User: This site on a Rhizobiaceae MT-A70 family protein is mostly loops, mixing greasy side chains with acids and exposed backbone. How can a helical minibinder satisfy both kinds of chemistry?

Target: MTDWFFDPLLPLHYEMIVIDIPWPFDLYSDAGAKKSASAHYDVMSAEQIRSLPVGQLASMDCLIYSWATAPHLPFAVECLKAWGFEYKSFMAWRKTTAAGKVRMGTGYRVRTTGEIVLVGTLGNPKQSHVPPTIFDGIAREHSRKPDEFYDLCDRVMPHARRADVFAREHRAGWHAFGNEVNKFNEVAA

Starting binder: SLKEEMVKFIEQVDEEGLDLNPSRFELLLIVRRYNGKYSEEELVEIVQEVFRERARKQARRARRR

Co-folded model of the target and the binder:
Amino acid sequence: MTDWFFDPLLPLHYEMIVIDIPWPFDLYSDAGAKKSASAHYDVMSAEQIRSLPVGQLASMDCLIYSWATAPHLPFAVECLKAWGFEYKSFMAWRKTTAAGKVRMGTGYRVRTTGEIVLVGTLGNPKQSHVPPTIFDGIAREHSRKPDEFYDLCDRVMPHARRADVFAREHRAGWHAFGNEVNKFNEVAA
Amino acid sequence: SLKEEMVKFIEQVDEEGLDLNPSRFELLLIVRRYNGKYSEEELVEIVQEVFRERARKQARRARRR
């Protein structure tokens, strides 16, 4: 039986959304629609991503945190607006080692030491904490988001109804959606 | 009923070819009018069924083409 795209997440329900879109390699090519072995949404075109019903997850007042990679940042902002949110600001994850030093990544023009989180709103969400732009977090497995980010979410809205969209780990207090929702729960941090 | 009002609104949006995302606020106002008439659990279930039924209708229409 076909259900809506984000089933079993609850429509019109969440006050906080975290989303980590699997961005395609080539935003302007239909080749990005090629199916992967894991799931249909692993290989979504730019048009499909922009058309996702992300705004239909939101309650009256909703804060969204959208992870974006540097090359996809302009398109990620377009998607946020197309989903119905007002873009407000961004945060940056400063990647650290377990020892607390900057984790130096790779890159042709710049070496990656951080990732961007876009901040958007619907309505007037109330926050218990207003985070600084940059937050430190230990970089672990590839594509795994830092525990420090989720600790920050708890401080920002300790009692919110929350969705973790395209999640790779189940977390207490979050409804998770994704084809890899248990990927990091079976691997000790 | 809540379900009837939501379905009527969604069908109007879909018939006009409009995007539901900008119209979401009106749909939430419909749901809010029924606070107190249903438990929170009942509201969640009714809203979820509305969205599941819409998806089934869209899938059936796509198959006819």
């Amino acid at each position: 039986m076909t259900d809506w795209f984000f089933d079993p997440l609850l429509p019109l329900h969440y006050e906080m959304i975290v989303i980590d879109i699997p961005w395609p390699f080539d935003l302007y090519s239909d080749a990005g629609a090629k199916k992967s072995a894991s799931a249909h949404y692993d290989v979504m075109s730019a048009e499909q991503i922009r058309s996702l019903p992300v705004g239909q997850l939101a309650s009256m007042d909703c804060l969204i945190y959208s992870w974006a990679t540097a090359p996809h940042l302009p398109f990620a902002v377009e998607c946020l607006k197309a989903w119905g949110f007002e873009y407000k600001s961004f945060m940056a994850w400063r990647k650290t080692t377990a020892a607390g030093k900057v984790r130096m990544g790779t890159g042709y023009r710049v070496r990656t030491t951080g990732e961007i989180v876009l901040v958007g709103t619907l309505g007037n969400p109330k926050q218990s904490h207003v985070p600084p732009t940059i937050f430190d977090g230990i970089a672990r497995e590839h594509s795994r988001k830092p525990d420090e980010f989720y600790d920050l979410c708890d401080r920002v809205m300790p009692h919110a109804r929350r969705a973790d969209v395209f999640a790779r780990e189940h977390r207490a207090g979050w409804h998770a959606f994704g084809n890899e929702v248990n990927k990091f729960n079976e691997v000790a941090a | 009923s809540l379900k009837e009002e939501m379905v009527k609104f969604i069908e109007q949006v879909d018939e006009e070819g409009l995007d539901l995302n900008p119209s979401r606020f009106e749909l939430l106002l419909i749901v809010r009018r029924y606070n107190g008439k249903y438990s929170e659990e009942e509201l969640v279930e009714i809203v979820q069924e509305v969205f599941r039924e819409r998806a089934r209708k869209q899938a059936r229409r796509a198959r006819r083409r």

Model: It starts with its second helix against target Q56 through M60, and its third along the target's N-terminal stretch. All structures and binding effects here, however plausible, are computed rather than measured.

User: If we make R24F and V47I, do we lose affinity?

Model: Yes, predicted affinity falls. Binder I47 keeps valine's contacts, but F24 abandons target L12 and cannot replace arginine's hydrogen bond to the S59 backbone, a likely cost. The starting binder remains the working design.

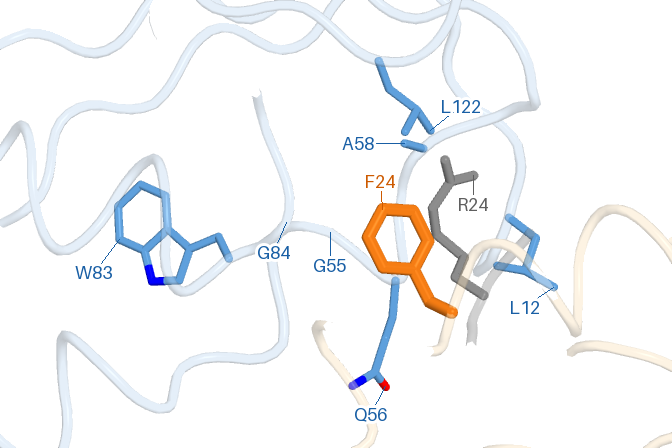
R24F near target L12, G55 and L122, with the old side chain gray, the new orange and target residues blue. In every panel, a dashed line is a polar contact in that particular model; the discussion ignores those that don't recur across predictions.

User: Following R24Q, K37L and Q48H, how does binding compare?

Model: It is predicted to be far worse, with no reliable placement. Binder R24 originally bonds to target S59, Q48 touches target P11, and loop residue K37 has no lasting contact. The cause cannot be separated out.

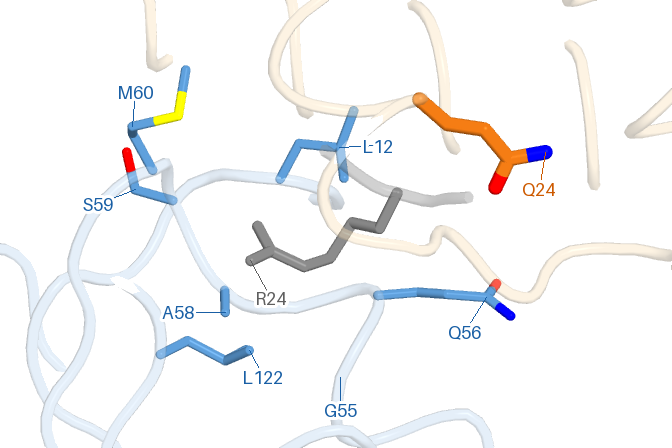
R24Q, overlaid on the earlier pose, near target L12, S59 and L122.

User: Could R52K and A55R weaken the interaction?

Model: Yes, severely: the predictions find no dependable pose. Lysine keeps the charge but may not reproduce binder R52's salt bridge to target D7, while arginine at 55 may crowd target D3 and W4.

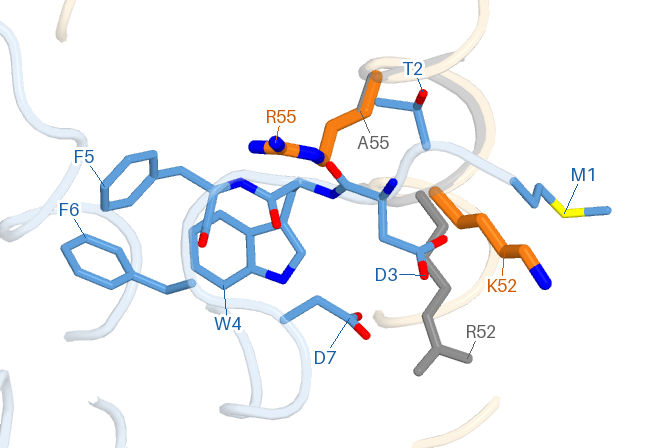
A55R and R52K, overlaid on the earlier pose, near target D3, W4 and D7.

User: Do L29Q and Q48H cost affinity?

Model: No, we gain predicted affinity. Binder H48 keeps target P11, adds L10 and hydrogen-bonds to D7, while position 29 gives up only a glancing touch on target M60. The added contacts plausibly outweigh binder N21's lost bond to target Q56. This becomes the working design.

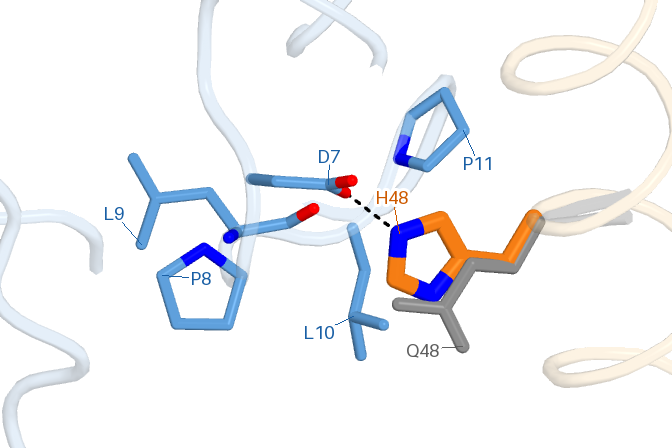
Q48H beside target D7, L10 and P11.

User: How does binding compare after F25Y and E42Q?

Model: It is comparable in the predictions. Either ring at binder 25 rests against target M60, and position 42 stays unengaged. N21 regains its bond to target Q56, but neither substitution is kept.

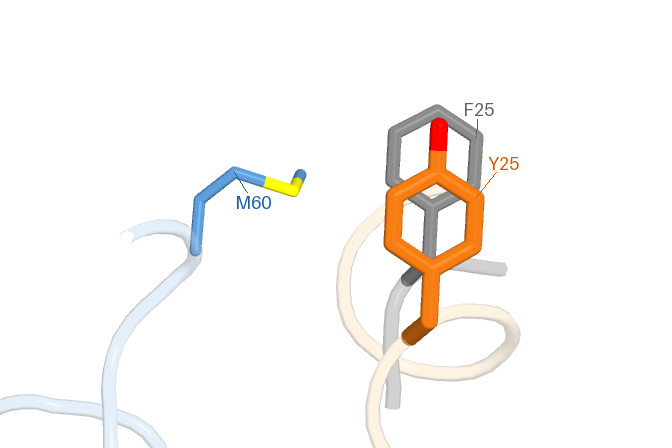
F25Y beside target M60.

User: Could Q29M and N35G weaken binding?

Model: Yes, they likely weaken it greatly, leaving the pose uncertain. Neither original residue holds the target, so contacts don't explain this. Glycine might loosen the binder's loop.

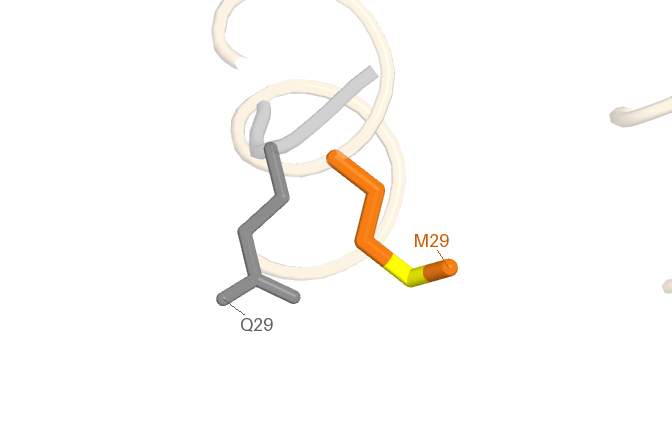
Q29M, overlaid on the earlier pose, with no target residue near enough to draw.

User: If we make L20T, R24Y and V44A, does affinity drop?

Model: Yes, sharply, by prediction. Binder Y24 rests against target Q56, forfeiting arginine's bonds to the S59 and M60 backbone. The smaller T20 only grazes target Q56, and A44 leaves target L10. Both variants with an aromatic at 24 suggest a ring suits this backbone poorly, though neither isolates it.

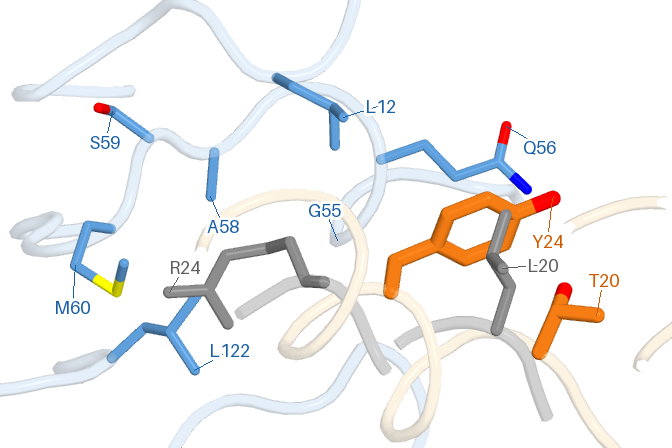
R24Y and L20T near target Q56, S59 and M60.

User: Following M6R, R52I and A55N, how does the binder fare?

Model: Predicted binding is far worse, without a trustworthy pose. Isoleucine cannot form a salt bridge with target D7. Polar replacements for binder A55, against target W4, and M6, brushing target L12, may also contribute.

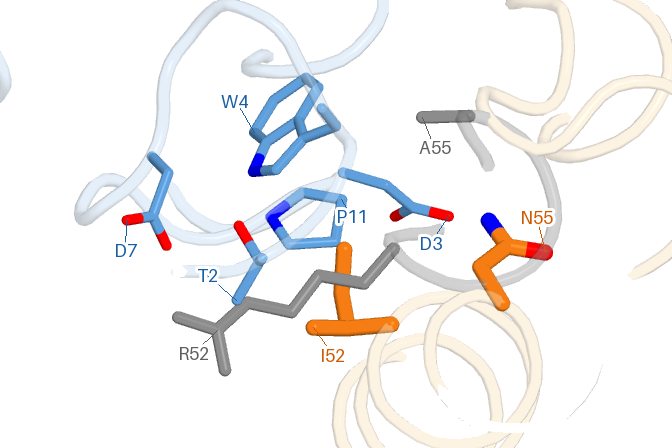
R52I and A55N near target D3, W4 and D7.

User: Could P22D, R24Q and L28N weaken the interaction?

Model: Unlikely; they should strengthen it, and this becomes the working design. Binder N28 trades leucine's contact with target L12 for hydrogen bonds to the A58 and M60 backbone. Q24 gives up arginine's backbone bonds and lies against target G55, Q56 and L122, while D22 skims A82 and G84. Binder N21 exchanges its bond to the target W83 backbone for bonds to L52 and G55.

Short amides seem well matched to this exposed backbone, though credit is shared. R24Q also appeared in a poor variant, so its context apparently matters.

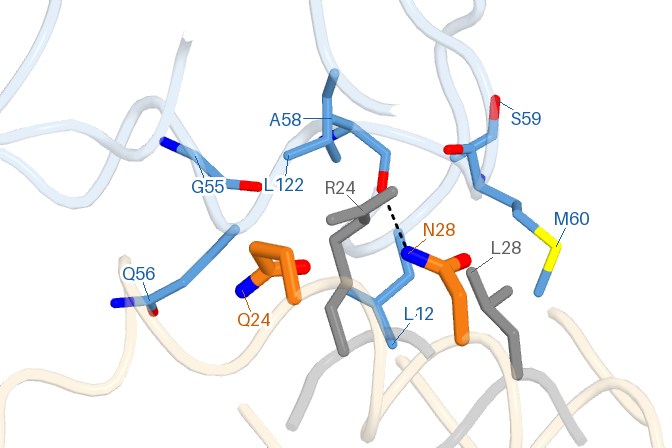
R24Q and L28N along target G55, Q56, A58 and M60.

User: Do we lose affinity with D19N and H48L?

Model: No, computed affinity rises, and both are carried forward. Binder N19 hydrogen-bonds to the target A82 backbone, which aspartate hardly reached; unlike a carboxylate, an amide can donate to a carbonyl. L48 keeps target P11 but loses D7 and L10, so histidine's hydrogen bond appears dispensable. Elsewhere, binder R54 gains a bond to target Q56, while R56 loses its salt bridge to target D3.

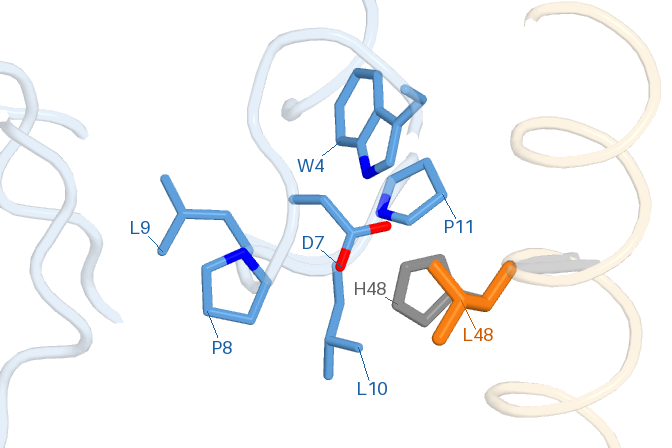
H48L near target D7, L10 and P11.

User: How does binding compare following R52L and R54Y?

Model: It is predicted to be far worse, with no settled placement. The substitutions remove the arginines bonding to target D7 and Q56. Every variant replacing binder R52 has fared badly, which implicates its salt bridge, although each carries other changes.

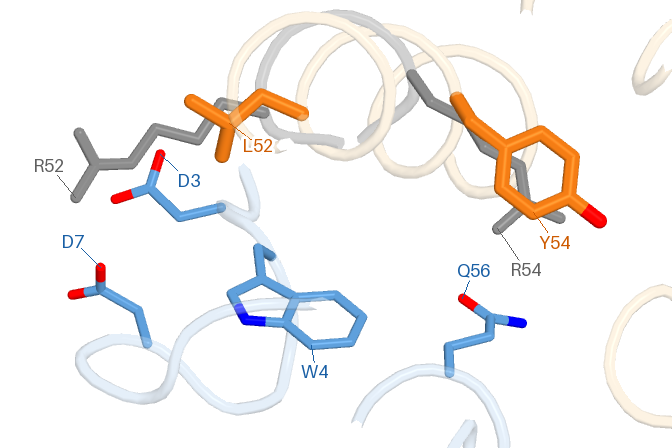
R52L and R54Y near target D7 and Q56.

User: Could A55S and R64A weaken it?

Model: Unlikely; predicted binding stays similar. Binder S55 is small enough to stay against target W4 and adds a bond to the D3 backbone, without evident benefit. Position 64 has no stable contact either way. The working design stands.

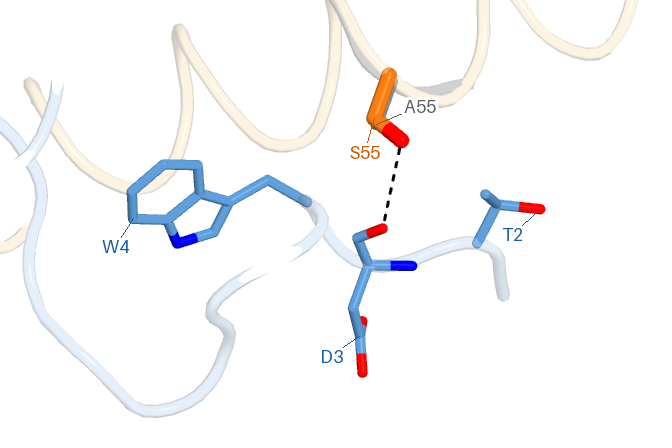
A55S beside target D3 and W4.

User: If we make E5D, E16R and Q29M, do we lose affinity?

Model: No, predicted affinity holds, and the working design is unchanged. Binder positions 5 and 16 stay off the target, and M29 meets target M60 as Q29 now does. This tolerance casts suspicion on N35G in the earlier pairing, although the surrounding design differs.

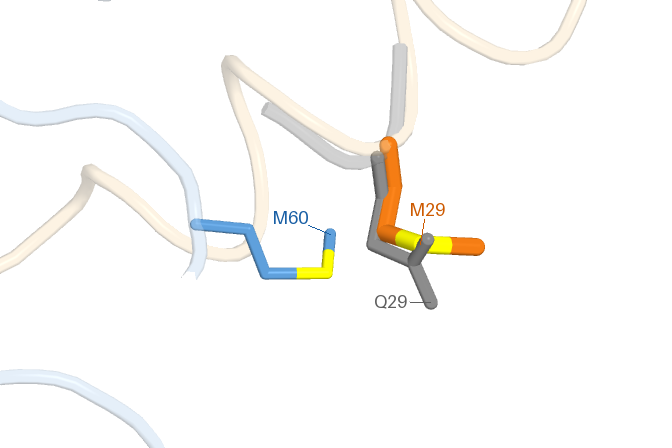
Q29M beside target M60.

User: Following N21W and V47L, how does it bind?

Model: Far worse in the predictions, which cannot place it reliably. Binder N21 bonds to the backbone of target L52, G55, Q56 and A82, a network that bulky tryptophan probably cannot reproduce. L47 might also fit poorly against target P11 and L12.

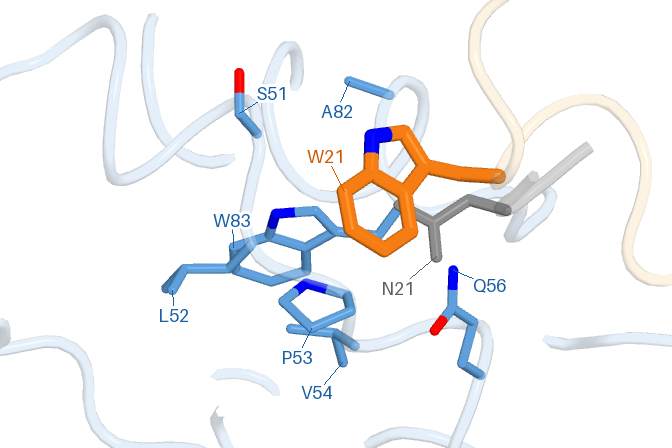
N21W among target L52, P53, Q56, A82 and W83.

User: Could N28A and F51I weaken the interaction?

Model: Yes, a large loss is predicted. Binder A28 still touches target M60 but has no amide for backbone bonds. I51 keeps target W4 and P11, yet misses L12 and Q56, which phenylalanine spans. Binder N21 and R54 also lose their bonds to target Q56, and new contacts elsewhere apparently cannot compensate.

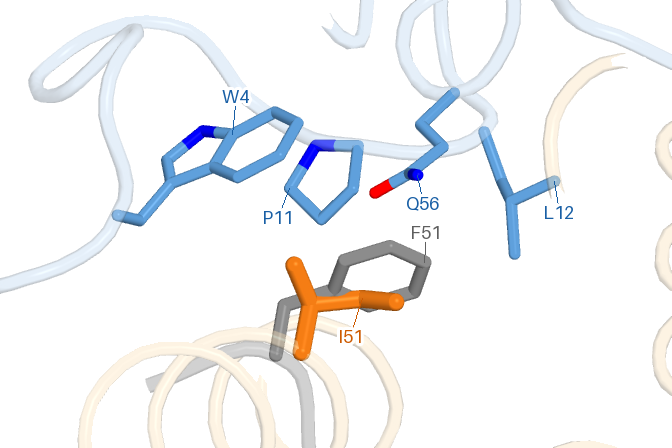
F51I among target W4, P11, L12 and Q56.

User: Do V44A and A59F cost affinity?

Model: No, modelled affinity is about the same, and neither is adopted. Binder A44 only brushes target L10, where valine sat snugly, and F59 touches target T2 as alanine did. Both positions seem peripheral.

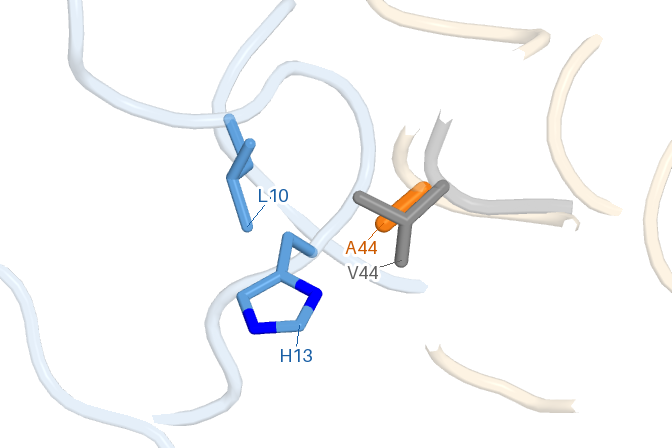
V44A near target L10 and H13.

User: Which design comes out best, and what does this target want?

Model: The best carries D19N, P22D, R24Q, L28N, L29Q and Q48L. It has a confidently modelled interface and is predicted to bind far better than the start.

Final binder: SLKEEMVKFIEQVDEEGLNLNDSQFELNQIVRRYNGKYSEEELVEIVLEVFRERARKQARRARRR

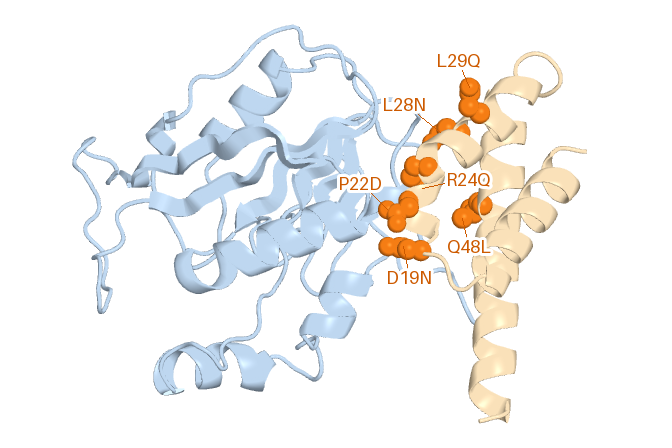
The final complex, with the target pale blue, the binder pale orange and side chains differing from the start as orange spheres.

The predictions favor amides at binder 19, 21, 24 and 28, bonding to the target backbone between L52 and M60 and at A82. They favor hydrophobic side chains at binder 27, 47 and 48 against target P11 and L12, with F51 reaching across to W4 and Q56. Arginines at binder 52 and 54 suit target D7 and Q56, and position 55 is best kept small beside target W4.

Since substitutions came in groups, individual roles remain inferences. Still, the predictions argue against aromatics at binder 21 or 24, replacing R52, trimming N28 and F51 together, and possibly glycine at 35.